# Designing a minibinder against a Bacteroidales lysozyme

The target is a lysozyme from Bacteroidales, or possibly one domain of it. The site is a mostly helical surface with hydrophobic and charged side chains, and the binder is an 84-residue protein of three helices.

Target sequence: MTYRYLILLMFISGCLSIRAQTVSKFELAVTAIKWFERLHGPSNYPYVGYGHRLKHGEKLSWRMSERKADALLRKDLQGLCAVFRGFGRDSILLATLAYNVGAARLLGYGKIPQSRLVSKLKRGDRNIYKEYVTFRCWNGKVIPSIELRRKVEFLLLYEK

Starting binder: MKEILVILLLIQNSLRKIVKEYEKKFKKKKSSKKDKKTLKEVLEKIDDLSEFLIEVVVAAENGDDKNEKKLEKKFKKWLKKRRK

Backbone model:
Amino acid sequence: MTYRYLILLMFISGCLSIRAQTVSKFELAVTAIKWFERLHGPSNYPYVGYGHRLKHGEKLSWRMSERKADALLRKDLQGLCAVFRGFGRDSILLATLAYNVGAARLLGYGKIPQSRLVSKLKRGDRNIYKEYVTFRCWNGKVIPSIELRRKVEFLLLYEK
Amino acid sequence: MKEILVILLLIQNSLRKIVKEYEKKFKKKKSSKKDKKTLKEVLEKIDDLSEFLIEVVVAAENGDDKNEKKLEKKFKKWLKKRRK
């Protein structure tokens, strides 16, 4: 009963407090991933938490708490930021994309060629919007929700 | 516009957490099927509104007039669905 009014008041207060603060790029990346991935349930196997793919031998349950899923996401994203550290200002943007599509599709691995996105970044070409948004397909089809995700990630995380 | 997008994403992630916590309380109390259905519908409406607002921010940031007209039609359709 009064609980609903408390939720509303907390919501309004949170909105007013957040508007004046600058959020770090890492926190923006975490926020975006959480929004698009959502907390995974049992039907998302082999993915748990916020889209973490279970590795062989991992003892992680899809029933994990949001707190544990958050920590797992942050650990995974930090690892990807380290993989892309050599890209300077682009490291978090690339790490965020790689969280969804895998680092191999960006950097190349075996028979997978280096992406055009990474090639342009290595030569200093800052006109990369199209190359970033092209990671929008699933099973050979352009998926509107994935395309929206790319556009949001770019808007939040790209630095000229 | 980036700040508006940040605020939208943060608010919506928080709302999802609140709904999830309320959903857990219903399971512990063996709440009715109707209560569970109502929570799903609320979350779906929040997600629909969220997606629409995000599309508006993205379109405005890109300066796409063609997309603006498409979003206006989508908004009018969304309003009709909500009754009242």
């Amino acid at each position: 009963m009064t609980y609903r009014y408390l939720i509303l008041l907390m919501f309004i207060s949170g909105c007013l407090s957040i508007r004046a603060q600058t959020v770090s790029k890492f926190e923006l990346a975490v926020t975006a991933i959480k929004w698009f991935e959502r907390l995974h349930g049992p039907s998302n196997y082999p993915y748990v938490g916020y889209g973490h793919r279970l590795k062989h031998g991992e003892k992680l349950s899809w029933r994990m708490s949001e707190r544990k899923a958050d920590a797992l996401l942050r650990k995974d994203l930090q690892g990807l930021c380290a993989v892309f550290r050599g890209f300077g200002r682009d490291s978090i943007l690339l790490a965020t994309l790689a969280y969804n599509v895998g680092a191999a599709r960006l950097l190349g691995y075996g028979k997978i060629p280096q992406s055009r996105l990474v090639s342009k970044l290595k030569r200093g070409d800052r006109n990369i919007y199209k190359e970033y948004v092209t990671f929008r397909c699933w099973n050979g089809k352009v998926i509107p929700s994935i395309e929206l995700r790319r556009k949001v990630e770019f808007l939040l995380l790209y630095e000229k | 516009m980036k700040e508006i997008l940040v605020i939208l994403l943060l608010i919506q992630n928080s709302l999802r957490k609140i709904v999830k916590e309320y959903e857990k309380k219903f399971k512990k109390k063996k709440s009715s099927k109707k209560d569970k259905k109502t929570l799903k519908e609320v979350l779906e409406k929040i997600d629909d509104l969220s997606e629409f607002l995000i599309e508006v921010v993205v379109a405005a940031e890109n300066g796409d007039d063609k997309n603006e007209k498409k979003l206006e039609k989508k908004f009018k359709k969304w309003l009709k669905k909500r009754r009242k």

Every structure and binding effect here is predicted by computer, not measured in a laboratory. Substitutions are always in the binder, and each candidate is compared with the template, the best design so far.

## The faces of the first two helices

Evaluate K to Q at position 17, Y to H at 22 and E to R at 55: better binder, worse binder, or equivalent? K17 forms a salt bridge with target E66, E55 rests on target L148, and Y22 makes no lasting contact.

About equivalent, by prediction, so the template stays. Q17 still meets E66 without the salt bridge, R55 still meets L148, and H22 stays clear. The bridge may be dispensable here, unless another substitution offsets its loss.

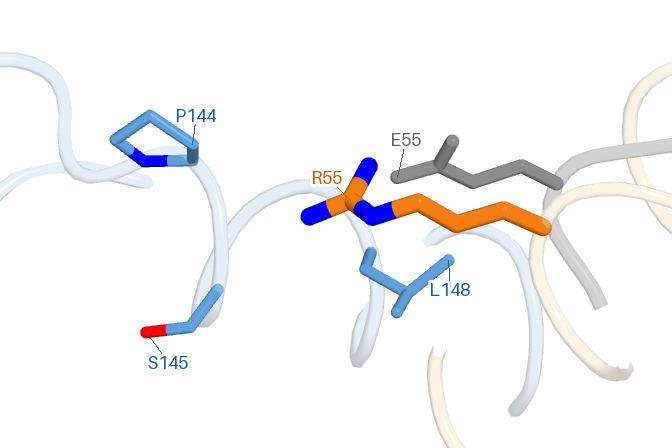
E to R at position 55 beside target P144, S145 and L148, with the old side chain gray, the new one orange and target residues blue. Only one of the repeated predictions is pictured each time, with dashes for its possible hydrogen bonds; the text counts only contacts that most of the models share.

Could L to Q at position 5, K to D at 25 and L to F at 43 boost affinity? Only L5 holds the target, nestling against its V152, L155 and L156.

No, predicted binding falls sharply, and the candidate cannot be placed reliably. Polar glutamine on a hydrophobic patch is a plausible cause, though the other substitutions may contribute.

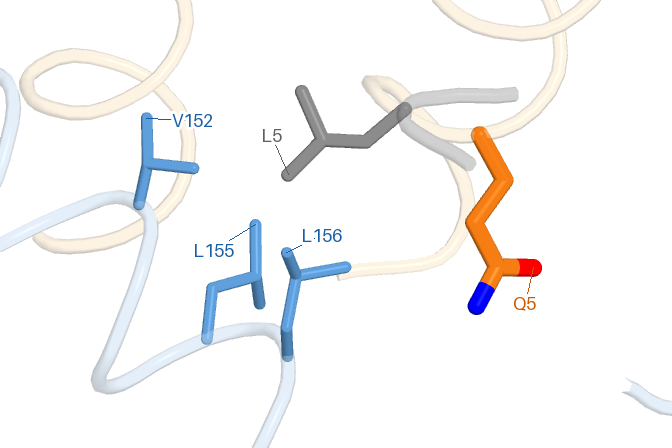
L to Q at position 5, overlaid on the template's pose, with target V152, L155 and L156.

What happens to binding with Y to A at position 22, E to D at 51 and I to L at 54? I54 lies against target W35 and L148, E51 grazes both, and Y22 is free of the target.

Predicted binding deteriorates greatly, leaving no trustworthy binding arrangement. Leucine branches differently from isoleucine and may fit less well, while aspartate may weaken the helix, but the effects cannot be separated.

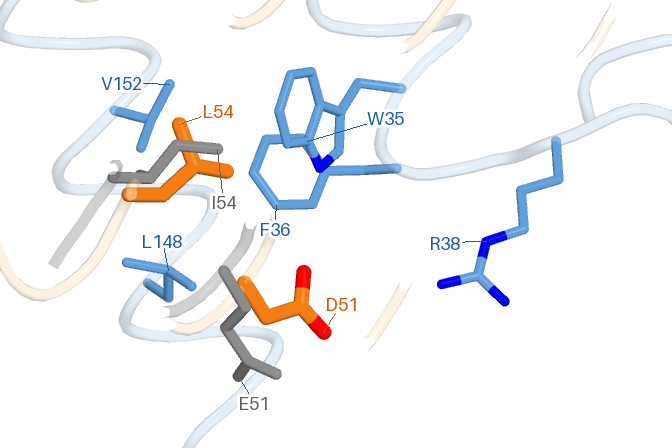
I to L at position 54 and E to D at 51, near target W35, F36, R38, L148 and V152.

## Around the target's W35

Is binding gained or reduced with Q to G at position 12? Q12 leans on target W35.

Gained, the prediction says, and this candidate becomes the template. G12 only brushes W35. Since the substitution comes alone, the credit is its own: removing a polar side chain may give the large indole ring room to settle against the binder.

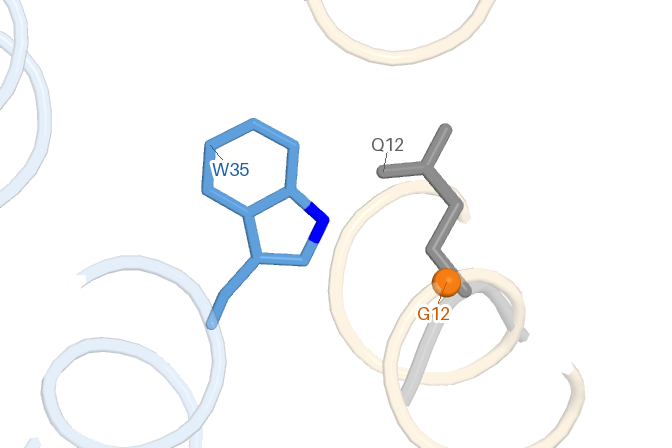
Q to G at position 12, beside target W35.

Evaluate I to Q at position 11, E to R at 51 and R to Q at 82: better, worse, or equivalent? In this template, only E51 stays in contact, against target W35.

A better predicted binder, and all three substitutions carry forward. R51 keeps the W35 contact, while Q11 and Q82 make no lasting ones. Arginine pairs well with aromatic rings, which might help, but no single substitution can be credited.

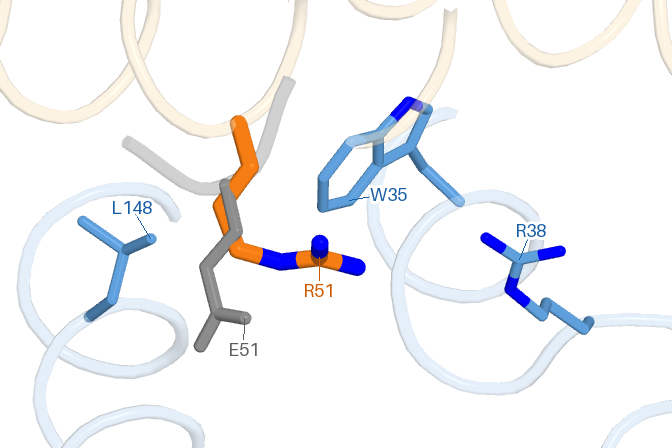
E to R at position 51, with target W35, R38 and L148.

## The margins of the interface

Could T to I at position 38, L to A at 79 and R to K at 83 strengthen binding? None of these binder residues consistently reaches the target.

Yes, predicted binding improves, making this the new template. The new side chains also stay off the target, so their contacts do not explain the gain. The binder docks differently, however, perhaps because its own helices fit together differently. Its I46 and L53 now meet target W35, and R51 no longer does.

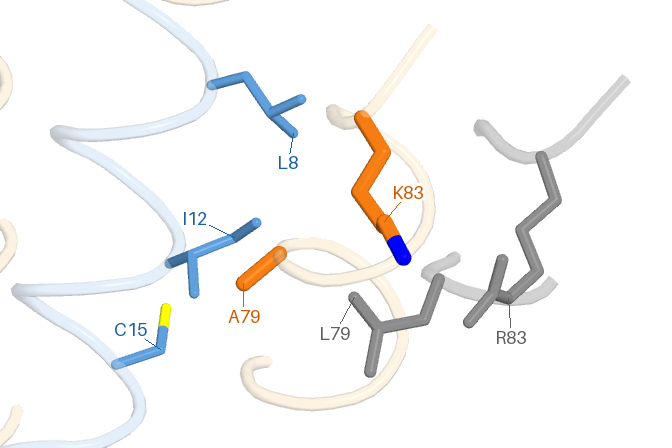
R to K at position 83 and L to A at 79, with the earlier binder overlaid on the new pose, near target L8, I12 and C15.

What happens to binding when the binder carries S to Q at position 14? S14 has no regular partner on the target.

Binding probably deteriorates, and the substitution is dropped. Q14 finds no partner either, yet the binder moves somewhat. The contacts offer no explanation.

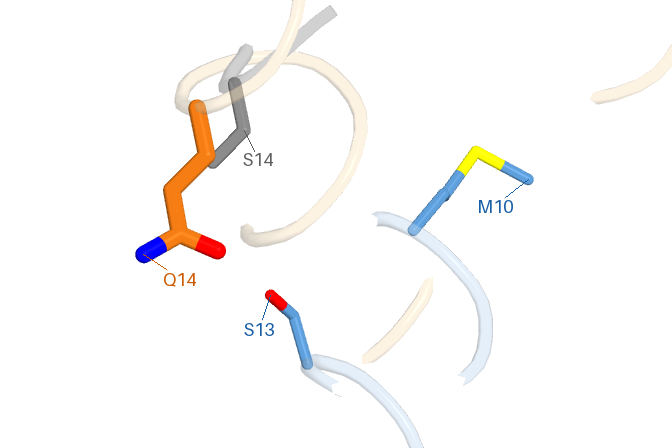
S to Q at position 14, near target M10 and S13.

Is binding gained or reduced with K to R at position 20, E to D at 41 and R to Q at 51? K20 skims target L39, while E41 and R51 lie clear of the target.

Reduced, in the model. R20 settles against L39 and Q51 hydrogen-bonds to target W35, but the binder takes up another orientation, with D41 still out of contact. New contacts need not make a better complex overall.

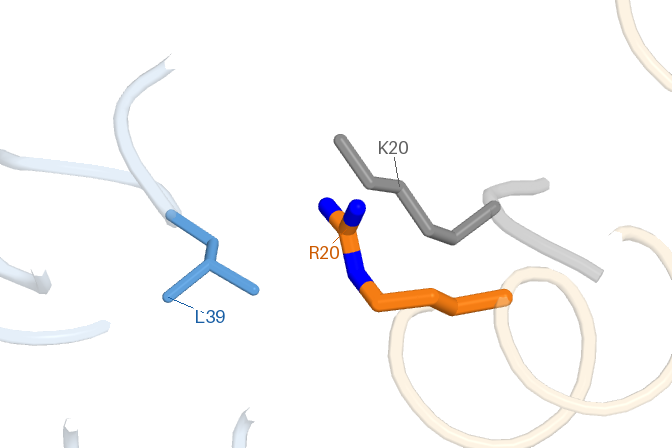
K to R at position 20, beside target L39.

Evaluate E to H at position 41, S to G at 50 and A to E at 79: better, worse, or equivalent? S50 lightly touches target W35, and the other two stand apart.

A much worse predicted binder. H41 grazes target Y3, G50 grazes target F11 and W35, and E79 grazes target R4. As the binder slides, its D47 gains a salt bridge to target R38, and its I54 and E55 reach W35 and L148, respectively. However, binder I46 and L53 leave W35, and L9 leaves target A32. Glycine may loosen the second helix, and the new contacts seem a poor trade for that hydrophobic packing.

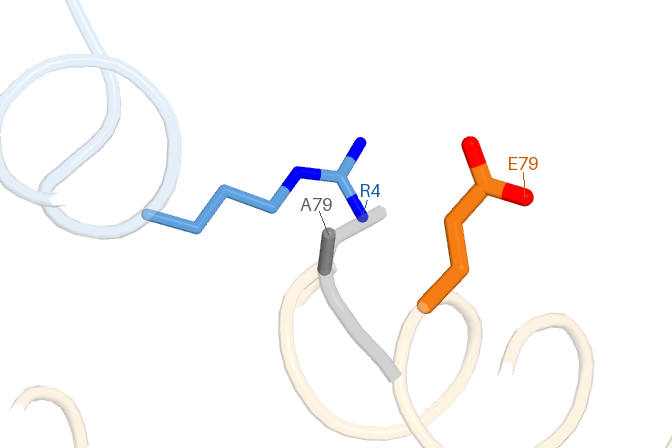
A to E at position 79, with the template overlaid on the new pose, near target R4.

## Along the helices, on and off the target

Could V to A at position 6, R to K at 16 and A to I at 60 boost affinity? V6 sits on target L28 and A60 on target L155. R16 hydrogen-bonds to the backbone of target W35 and lies against both W35 and the like-charged R38.

No, they likely reduce binding. K16 keeps the W35 interactions and leaves R38, and I60 still meets L155, but A6 only skims target L28 and L156. The binder shifts, bringing its V57 onto L155 while losing K2's hydrogen bond to L156 and K17's salt bridge to target E66. Thinner packing at 6 or extra bulk at 60 may be responsible.

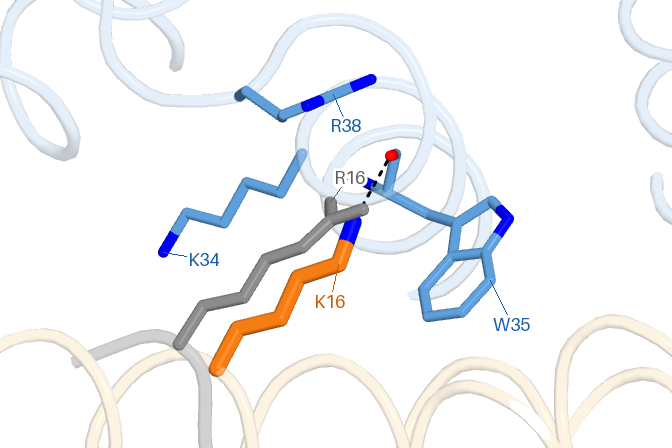
R to K at position 16, with target K34, W35 and R38.

What happens to binding with E to D at position 41 alone? E41 does not engage the target.

Predicted binding deteriorates sharply. D41 makes no contact either, but the binder docks another way. Aspartate, like the histidine tried earlier, favors helices less than glutamate does, so the effect may act through the binder's fold. This substitution could also account for the loss when it accompanied changes at 20 and 51.

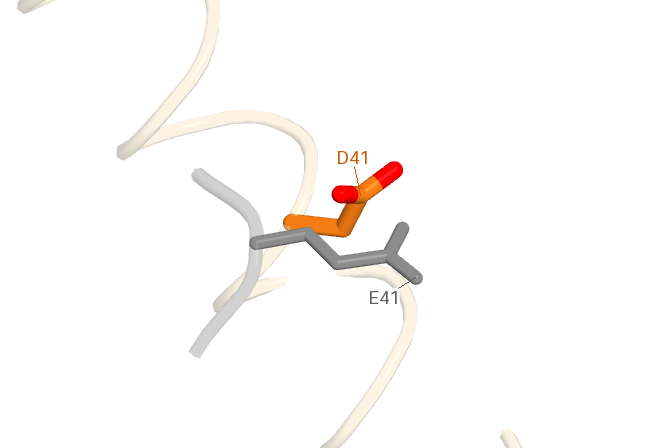
E to D at position 41, with the template overlaid on the new pose and no target residue close enough to show.

Is binding gained or reduced with E to V at position 3, L to R at 10 and K to N at 17? E3 is unpaired, L10 rests on target T31, and K17 bridges to target E66.

Reduced, by prediction. V3 finds target F11, R10 only brushes target V23 and T31, and N17 touches E66 without a salt bridge. The binder shifts, its K20 reaching target L39 and its L9 leaving target A32. Because glutamine at 17 was tolerated earlier, the lost leucine packing is a likelier culprit than the lost charge, though asparagine may also weaken the helix.

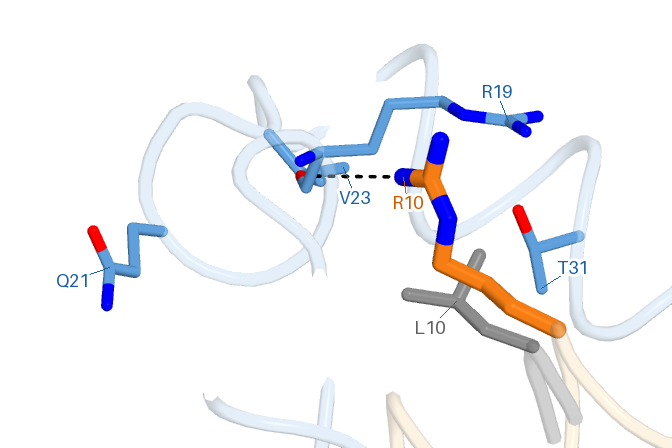
L to R at position 10, with target R19, Q21, V23 and T31.

Evaluate Y to R at position 22, I to V at 46 and A to G at 79: better, worse, or equivalent? Only I46 contacts the target, at W35.

A worse predicted binder, docked in a different way. None of the new residues holds the target. The shorter valine may fall short of W35, and glycine may destabilize the third helix.

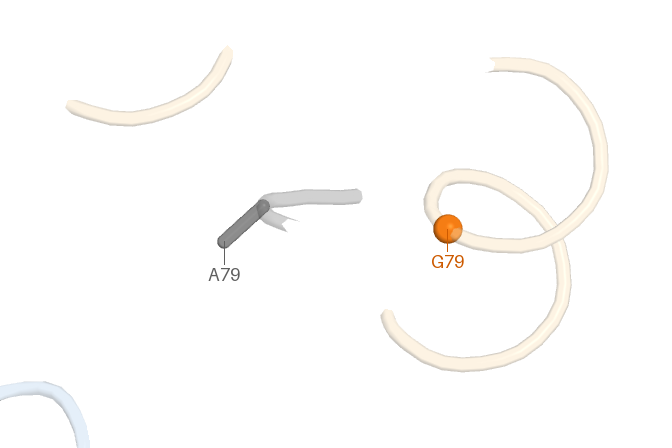
A to G at position 79, with the template overlaid on the new pose and no target residue within drawing range.

Could L to A at position 5, L to V at 15 and K to N at 17 strengthen binding? L5 covers target V152, L155 and L156, L15 is off the interface, and K17 pairs with target E66.

No, predicted binding drops steeply and the binder reorients. A5 loses V152 and merely grazes the two leucines, V15 stays clear, and N17 meets E66 without the bridge. Together with the glutamine candidate, this suggests that position 5 needs hydrophobic bulk, although neither substitution is tested alone.

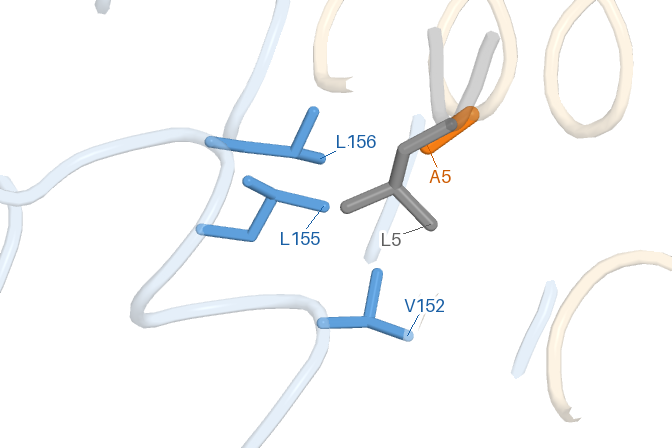
L to A at position 5, with target V152, L155 and L156.

What happens to binding with I to E at position 7, L to Y at 9 and E to Y at 61? I7 brushes target C15, and L9 fits among target A32, W35 and L156. E61 hydrogen-bonds to target Y129 and forms a salt bridge with target K151.

Predicted binding deteriorates greatly, and no dependable complex emerges. Tyrosine may be too large for the space at 9, and at 61 it removes the charge that complements K151.

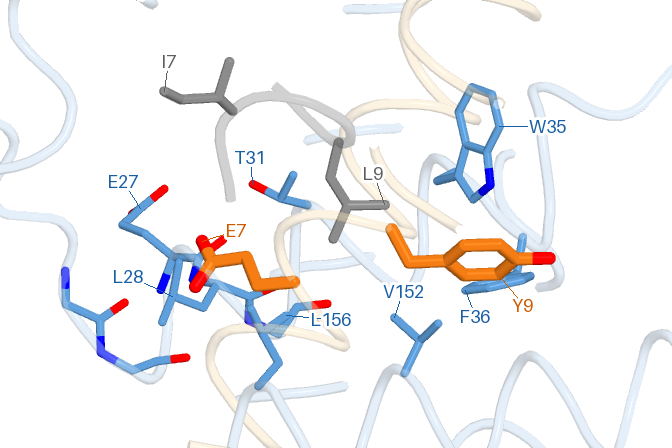
L to Y at position 9 and I to E at 7, overlaid on the template's pose, with target residues including L28, A32, W35, F36 and L156.

## The interface as a whole

The best design is the standing template, predicted to bind far better than the start, with a confidently modelled interface. It carries Q11, G12, I38, R51, A79, Q82 and K83.

Final binder: MKEILVILLLQGNSLRKIVKEYEKKFKKKKSSKKDKKILKEVLEKIDDLSRFLIEVVVAAENGDDKNEKKLEKKFKKWAKKQKK

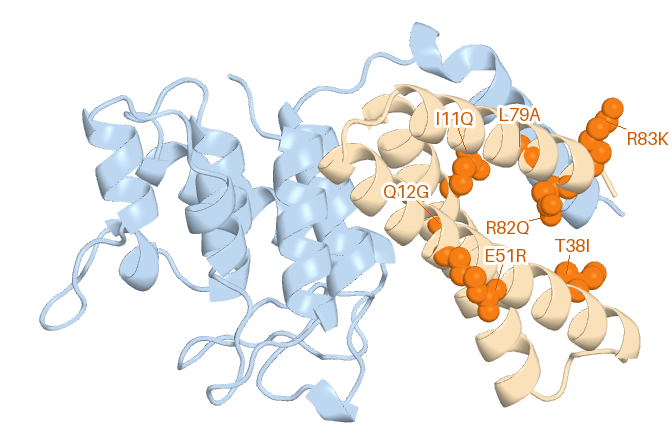
The final complex, with the target pale blue, the binder pale orange and side chains that differ from the start as orange spheres.

The predictions favor a binder that surrounds target W35 with aliphatic side chains, here L9, I46 and L53, while N13 and R16 hydrogen-bond to its backbone. Glycine is preferred to glutamine at neighboring position 12. Binder L5, L53, I54, V57 and A60 cover the target's hydrophobic stretch of L148, V152, L155 and L156, while V6 and L10 meet target L28 and T31.

Polar groups complete the interface: binder E61 pairs with target Y129 and K151, and K2 with the backbone of target L156. K17 pairs with target E66, though that charge appears negotiable.

The predictions discourage shrinking the hydrophobic anchors, making them polar or enlarging L9, although this evidence comes from combined substitutions. Single substitutions argue against glutamine at 14 and especially aspartate at 41, so even positions away from the target need care.